The binder covers two adjoining surfaces of a Nudix hydrolase domain-containing protein from Alphaproteobacteria: a largely hydrophobic, helical stretch at the N terminus, and a pocket lined with charged and aromatic side chains. All structures and outcomes here are computed predictions, not laboratory measurements.

Target sequence: MLKILSILPTPVTTRLIQGIGLVRNPFTLGVRVIVEDEGNRVLLVRHSYVAGWYLPGGGVDKGETMEEAACREVLEEAGVVSATRPQLLNVFLNEEATGRDHVGLYHLSEWREADSFLQPNAEIEEAAFFALEDLPEGLTRSTARRLEEFRSGQPPEGGRW

Starting design, a four-helix minibinder of 85 residues: QDYGPEVKDIQIALETALALFKKGEISAAEHLTILLGLAIFATDKEKEYFKDFIRRTKYEYVGLSDSDQELAHFYLKSAFKIVSQ

Predicted starting complex, target first:
């Protein structure tokens, strides 16, 4: 980290030092949501900015509860309007540079379609429902593990994502 | 695409950090922290270059550990949101 600061232009270095402080000092909370349809399929999304299939989700914004973030993210990413409060299944440590970021995993089974349902947008290249026994390639092992735990009804071990 | 001199410094920073990550000289976590840190203070002129950079480098994170791939997803989403406002 410090070595790269010595080889970058000074105006960028100043902003980078300030930005790194904002990334590394706070705790971050995120959410991931298992959106289940009546056929027991689950919603996955592909993004324009990272490869692979992911559960919809994202960071919890200032002034927002984790449940509100879960509802906002599924609406924003896939046009899913929550009909009931999503159920918290577990909270996991997401090990990374800070070592203190956490992800709440939610389940949502009662919802309706907005006009934007499953439509691509600037962030989302594709959103689709998949059967739990026929998941696409390109999942992280963590995502696949969470979905298998959901499918089998077994509680997660360890509390790490 | 030529983005002009107003984005030269951010272009150098992002390309340098990516190159160091690809060489194994900084970790995925270090690279992603740098990327998100730069996004937070990106100027309006820099934001369009930033979006293009994130999109065209999306495959550079394939094959990382589970933890690093999940970090990439989280940090790139945050950075993309910031530079897309």
């Amino acid at each position: 980290m410090l070595k790269i600061l010595s080889i970058l232009p000074t105006p960028v270095t100043t902003r980078l030092i300030q930005g790194i402080g904002l990334v590394r000092n706070p705790f971050t909370l995120g959410v991931r949501v298992i959106v289940e349809d009546e056929g027991n399929r689950v919603l996955l999304v592909r993004h324009s900015y990272v490869a692979g299939w992911y559960l919809p989700g994202g960071g919890v914004d200032k002034g927002e509860t984790m449940e509100e973030a879960a509802c906002r993210e599924v609406l924003e990413e896939a046009g899913v309007v929550s009909a009931t409060r999503p159920q918290l299944l577990n909270v996991f440590l997401n090990e990374e540079a800070t070592g203190r970021d956490h992800v709440g995993l939610y389940h949502l089974s009662e919802w309706r379609e907005a006009d934007s349902f499953l439509q691509p947008n600037a962030e989302i290249e594709e959103a689709a429902f998949f059967a739990l026994e026929d998941l696409p390639e390109g999942l992280t092992r963590s995502t696949a593990r969470r979905l298998e735990e959901f499918r089998s009804g077994q509680p997660p071990e360890g509390g790490r994502w | 695409q030529d983005y002009g001199p107003e984005v030269k410094d951010i272009q150098i920073a992002l390309e340098t950090a990516l190159a160091l990550f690809k060489k194994g000289e900084i970790s995925a976590a270090e690279h992603l922290t740098i990327l998100l840190g730069l996004a937070i203070f990106a100027t309006d002129k820099e934001k369009e270059y930033f979006k293009d950079f994130i999109r065209r480098t999306k495959y550079e994170y394939v094959g990382l550990s589970d933890s690093d791939q999940e970090l990439a997803h989280f940090y790139l989403k945050s950075a993309f949101k910031i530079v897309s406002q």

Each variant carries replacements in the binder and is compared with the template, the best design so far, from which it is made.

The first variant combines Ala29Gln and Lys81Met. Ala29 grazes target Ala97, while Lys81 forms a salt bridge with target Asp61 near the like-charged Arg72. The pair comes out behind in the prediction. No reliable pose emerges, so the loss of lysine's charge is only a possible cause.

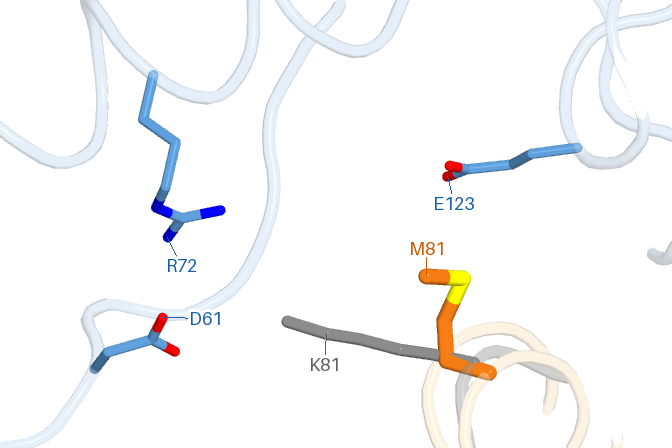
Lys81Met near target Asp61, Arg72 and Glu123, with the old side chain gray, the new one orange and target residues blue. These views use one predicted model apiece and draw its polar contacts as dashes; some don't hold up in repeat predictions, and the text doesn't count them.

Arg55His and Lys77Arg alter two basic residues. Arg55 hydrogen-bonds to the backbone of target Ala122, and Lys77 pairs with target Glu73, Glu77 and Glu123. Predicted binding is reduced, and the binder cannot be placed with confidence. Histidine may be too short, or arginine too bulky.

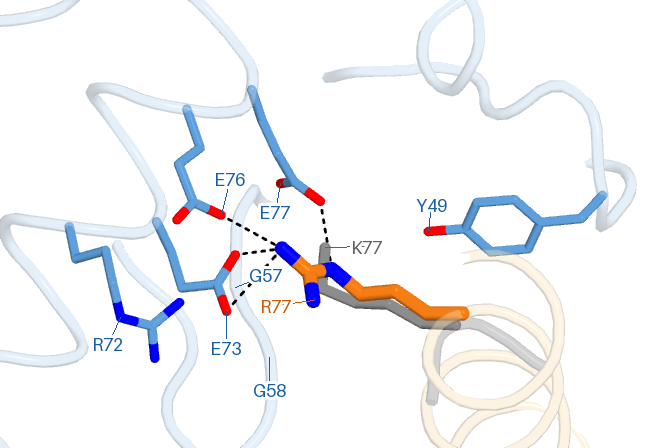
Lys77Arg among target Tyr49, Glu73, Glu76 and Glu77.

Asp66Phe replaces a carboxylate that pairs with target Arg141 and hydrogen-bonds to Ser142. It scores below the template. Although no dependable pose results, a hydrocarbon ring presumably cannot satisfy these polar partners.

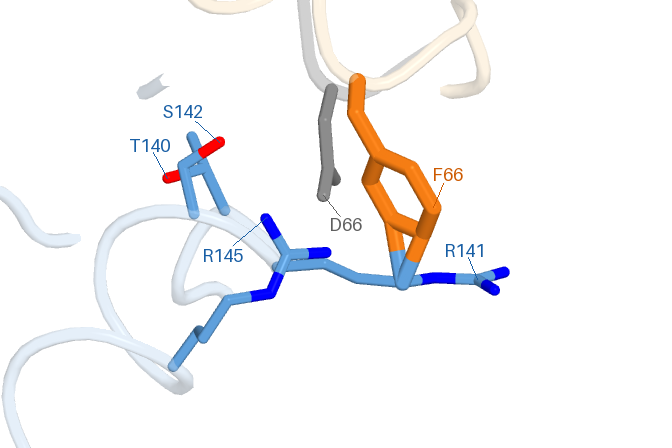
Asp66Phe beside target Arg141, Ser142 and Arg145.

Gly37Phe comes with His73Asp. Gly37 lies lightly against the target's N-terminal region, and His73 hydrogen-bonds to target Arg32. Predicted binding is essentially unchanged, so the starting design remains the template. Phe37 meets target Gly19 and Ile20, while Asp73 pairs with target Arg32 and bonds to His47. Packing lost at binder Thr33 may offset these additions.

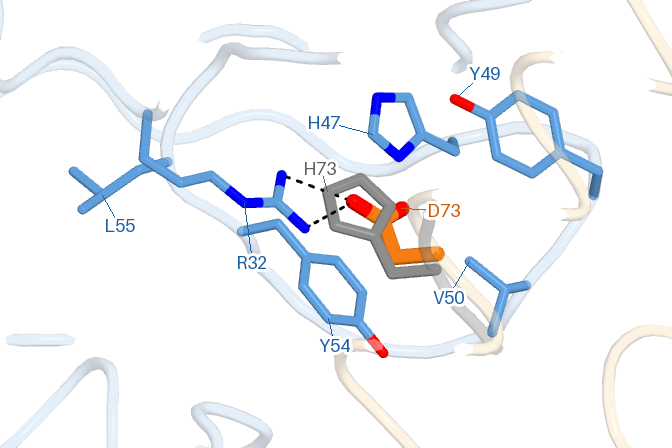
His73Asp with target Arg32, His47, Val50 and Tyr54.

Phe41Gln, in helix 2, replaces a ring resting on target Arg15, Gln18, Gly19 and Leu22. The predicted gain is large, and this variant becomes the template. Gln41 hydrogen-bonds to both the backbone and the side chain of target Arg15 while still touching Leu22. A flexible polar group probably suits this partly polar patch better than a ring.

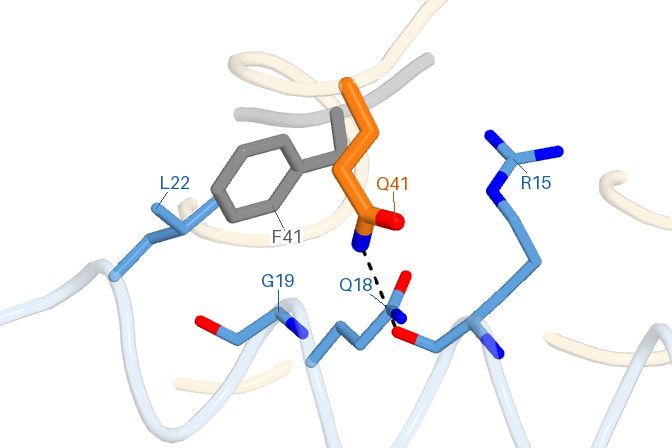
Phe41Gln against target Arg15, Gln18, Gly19 and Leu22.

Gln41Phe and His73Phe put rings where the binder hydrogen-bonds to target Arg15 and to target Arg32 and His47, respectively. Together they are predicted to destabilize the complex. Both rings find packing partners, but neither side chain can supply the former hydrogen bonds, which may account for the loss.

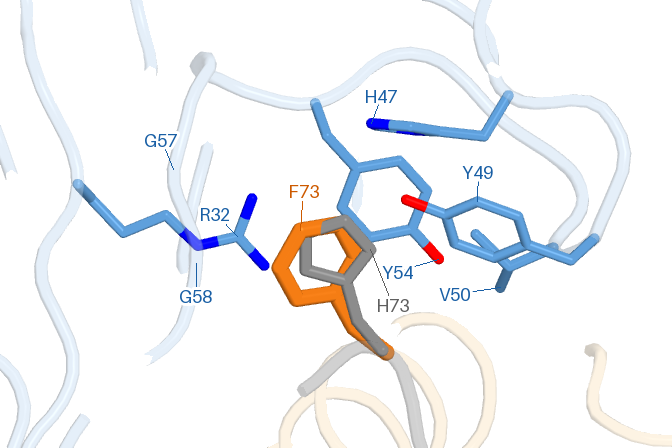
His73Phe among target Arg32, His47, Tyr49 and Tyr54.

Ser65Arg alters a loop residue that skims target Glu96, and the accompanying Lys81Arg alters the partner of target Asp61. The variant scores about level with the template and is set aside. Arg65 finds no lasting partner, and Arg81 adds a salt bridge to target Glu73. Binder Ser67 loses its hydrogen bonds to the target, perhaps cancelling any benefit.

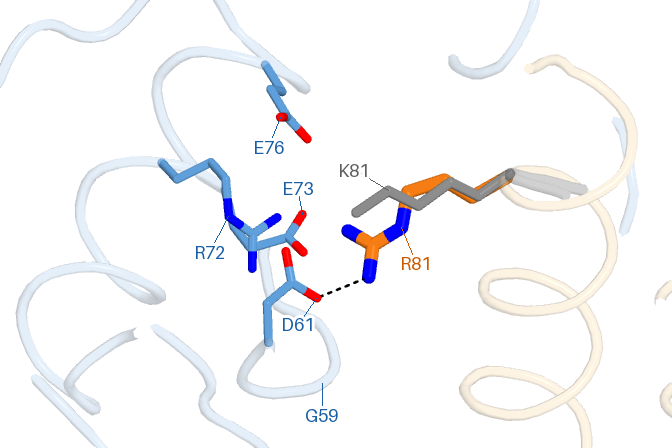
Lys81Arg near target Asp61, Arg72 and Glu73.

Asp9Glu is paired with Ser78Lys. Asp9, in helix 1, touches target Val12, whereas Ser78, in helix 4, makes no consistent contact. The pair comes out ahead in the prediction, and both replacements are kept. Glu9 reaches target Pro11 and Arg15, while Lys78 remains unengaged. Longer reach or added positive charge near the acidic pocket could help, but their effects cannot be separated.

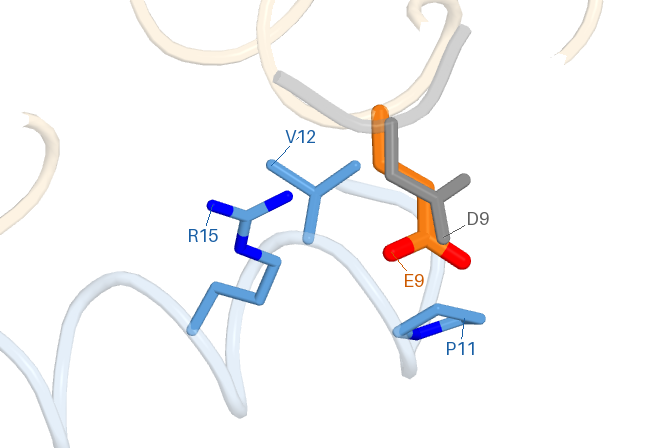
Asp9Glu beside target Pro11, Val12 and Arg15.

Ile54Thr changes a helix 3 residue lying against target Tyr49. The result is a predicted loss. Thr54 keeps that contact, and although binder Arg55 loses a hydrogen bond to target Ser48, the contacts offer no clear explanation.

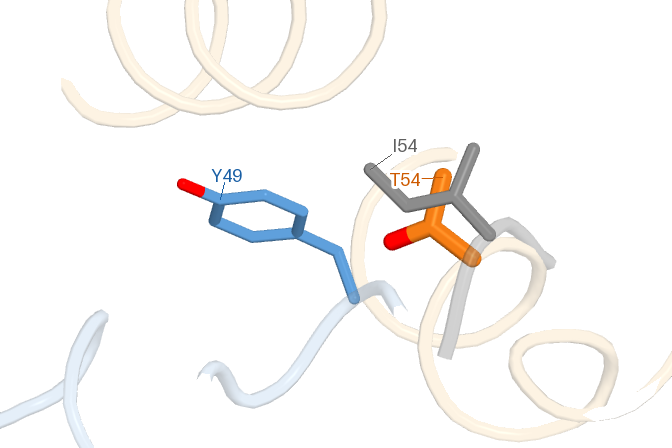
Ile54Thr next to target Tyr49.

Ile54Leu revisits that position together with Lys81Arg, whose lysine now pairs with target Glu76. Predicted binding is improved, and both enter the template. Leu54 hardly reaches the target, and the Arg55 bond is again lost, but Arg81 bridges target Glu73, Glu76 and Glu123. Its broad guanidinium group plausibly suits this cluster, yet it brought no gain alongside Ser65Arg, so leucine or the changed template may matter too.

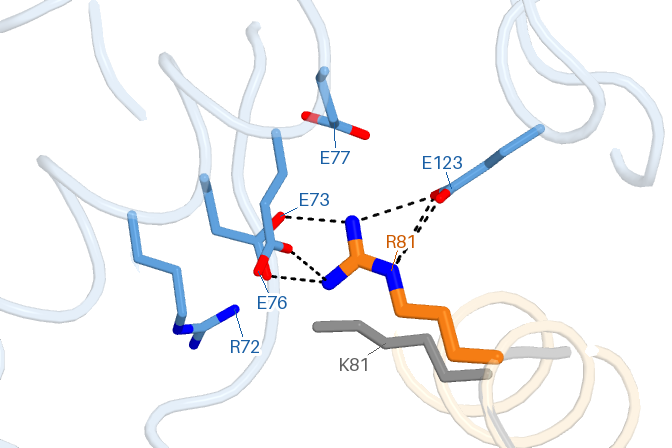
Lys81Arg with target Arg72, Glu73, Glu76 and Glu123.

Ile40Leu and Asp66Ser follow. Ile40 rests on target Leu22, and Asp66 now pairs with target Arg141 and Arg145. This variant scores below the template. Leu40 preserves its packing, while Ser66 trades the salt bridges for hydrogen bonds to target Ser142, suggesting that this basic patch prefers a negative charge.

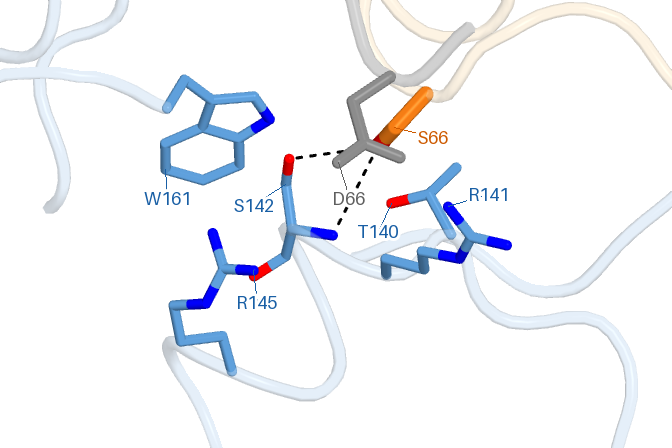
Asp66Ser beside target Arg141, Ser142 and Arg145.

Glu70Met and Lys77Ile both lie in helix 4, where Glu70 pairs with target Arg32, and Lys77 with target Glu77 and Glu123. The combination is predicted to destabilize the complex. Met70 still touches target Trp161 and Ile77 target Tyr49, but their salt bridges and hydrogen bonds are gone. Packing alone seems a poor substitute in so charged a pocket.

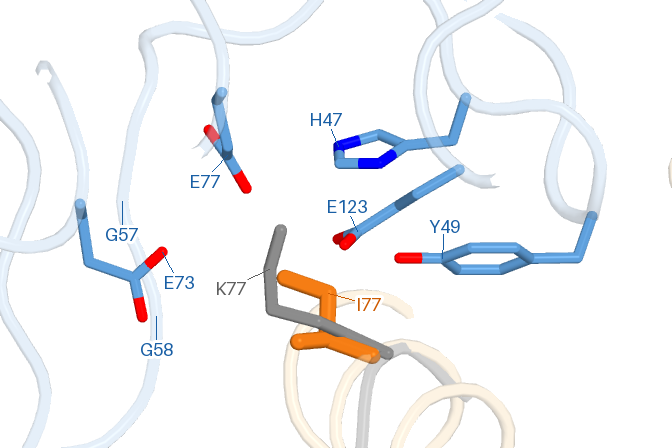
Lys77Ile among target His47, Tyr49, Glu77 and Glu123.

Thr16Ile changes a helix 1 residue nestled against target Ile4, Ile7 and Leu8. The prediction scarcely moves, and threonine stays. Ile16 touches only target Leu8, so greater hydrophobicity apparently brings no better fit.

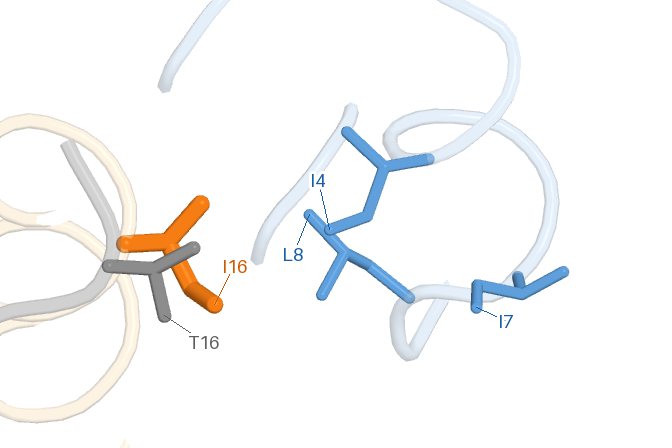
Thr16Ile against target Ile4, Ile7 and Leu8.

Gln41Arg is combined with Asp68Glu. Gln41 bonds to the backbone of target Arg15, and Asp68 just brushes target Glu96. Predicted binding is about the same, and neither is retained. Arg41 hydrogen-bonds to target Gln18 instead, while Glu68 approaches the like charge of target Glu96. Position 41 appears to accept more than one long polar side chain.

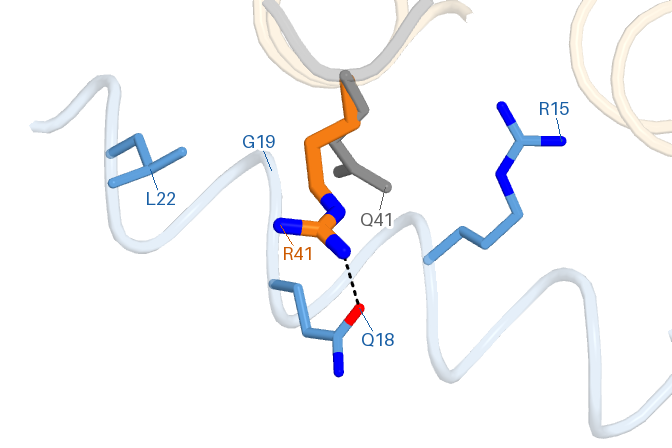
Gln41Arg with target Arg15, Gln18, Gly19 and Leu22.

Gln41Phe is next paired with Gln69Arg, replacing glutamines that hydrogen-bond to target Arg15 and Tyr54, respectively. The variant comes out behind in the prediction. Phe41 resumes its earlier packing, and Arg69 keeps touching target Thr140 but loses the tyrosine bond. This fits a polar preference at position 41, though either replacement could contribute.

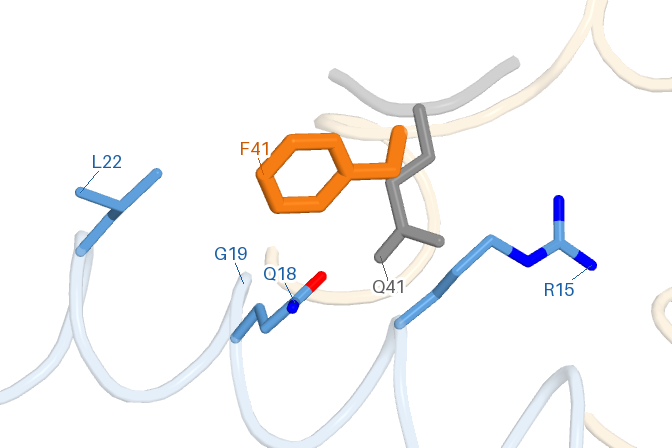
Gln41Phe against target Arg15, Gln18, Gly19 and Leu22.

Glu30Gln and Leu76Ala affect separate regions: Glu30 bonds to the backbone of target Met1, and Leu76 lies against target Tyr49 and Val50. A large predicted loss follows. Gln30 has no persistent contact, and Ala76 reaches only the tyrosine. A released N terminus, thinner hydrophobic packing or both may be responsible.

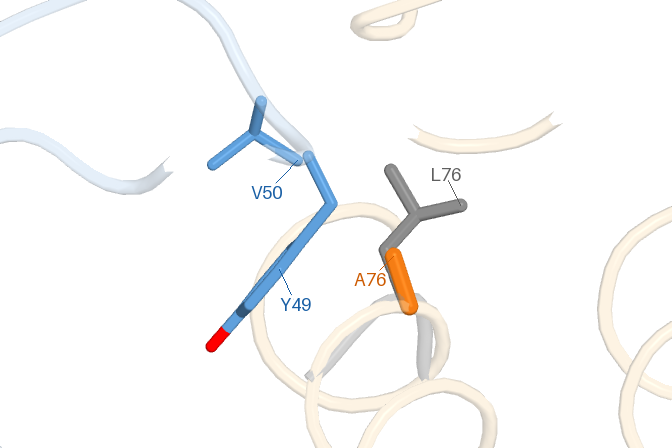
Leu76Ala beside target Tyr49 and Val50.

Ile34Trp enlarges a helix 2 residue touching target Met1 and Ile20. It scores roughly even with the template, which is kept. Trp34 lies against target Leu16 and Ile20, suggesting that this hydrophobic surface has room for extra bulk without rewarding it.

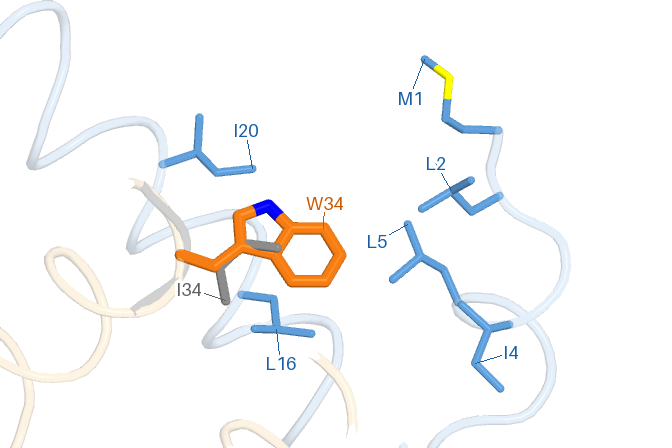
Ile34Trp among target Met1, Leu16 and Ile20.

The best design overall carries Asp9Glu, Phe41Gln, Ile54Leu, Ser78Lys and Lys81Arg, and comes out far ahead of the start, with a confidently predicted interface.

Its sequence: QDYGPEVKEIQIALETALALFKKGEISAAEHLTILLGLAIQATDKEKEYFKDFLRRTKYEYVGLSDSDQELAHFYLKKAFRIVSQ

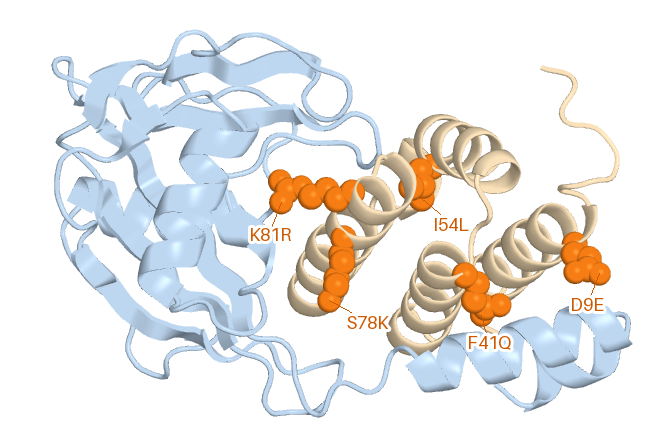
The whole final complex, with the target pale blue, the binder pale orange and side chains that differ from the start as orange spheres.

Against this target, the predictions favor a binder that matches each surface in kind. Binder Leu20, Ile34, Leu36, Leu38 and Ile40 cover the hydrophobic N-terminal stretch, where added bulk shows no clear benefit. Binder position 41, beside target Arg15, is better served by a long hydrogen-bonding side chain than by phenylalanine, and glutamine there is the only gain traced to a single replacement.

Around the pocket, the predictions favor complementary charges along binder helix 4: acids at 66 and 70 facing the target's arginines, and Lys77 and Arg81 facing its glutamates. They also favor polar residues at binder positions 69 and 73, a large aliphatic residue at 54, and keeping Glu30 and Leu76, although most of this evidence comes from paired replacements. The changes to avoid are those that neutralize salt bridges, put rings in place of hydrogen-bonding groups or trim the side chains beside target Tyr49 and Val50.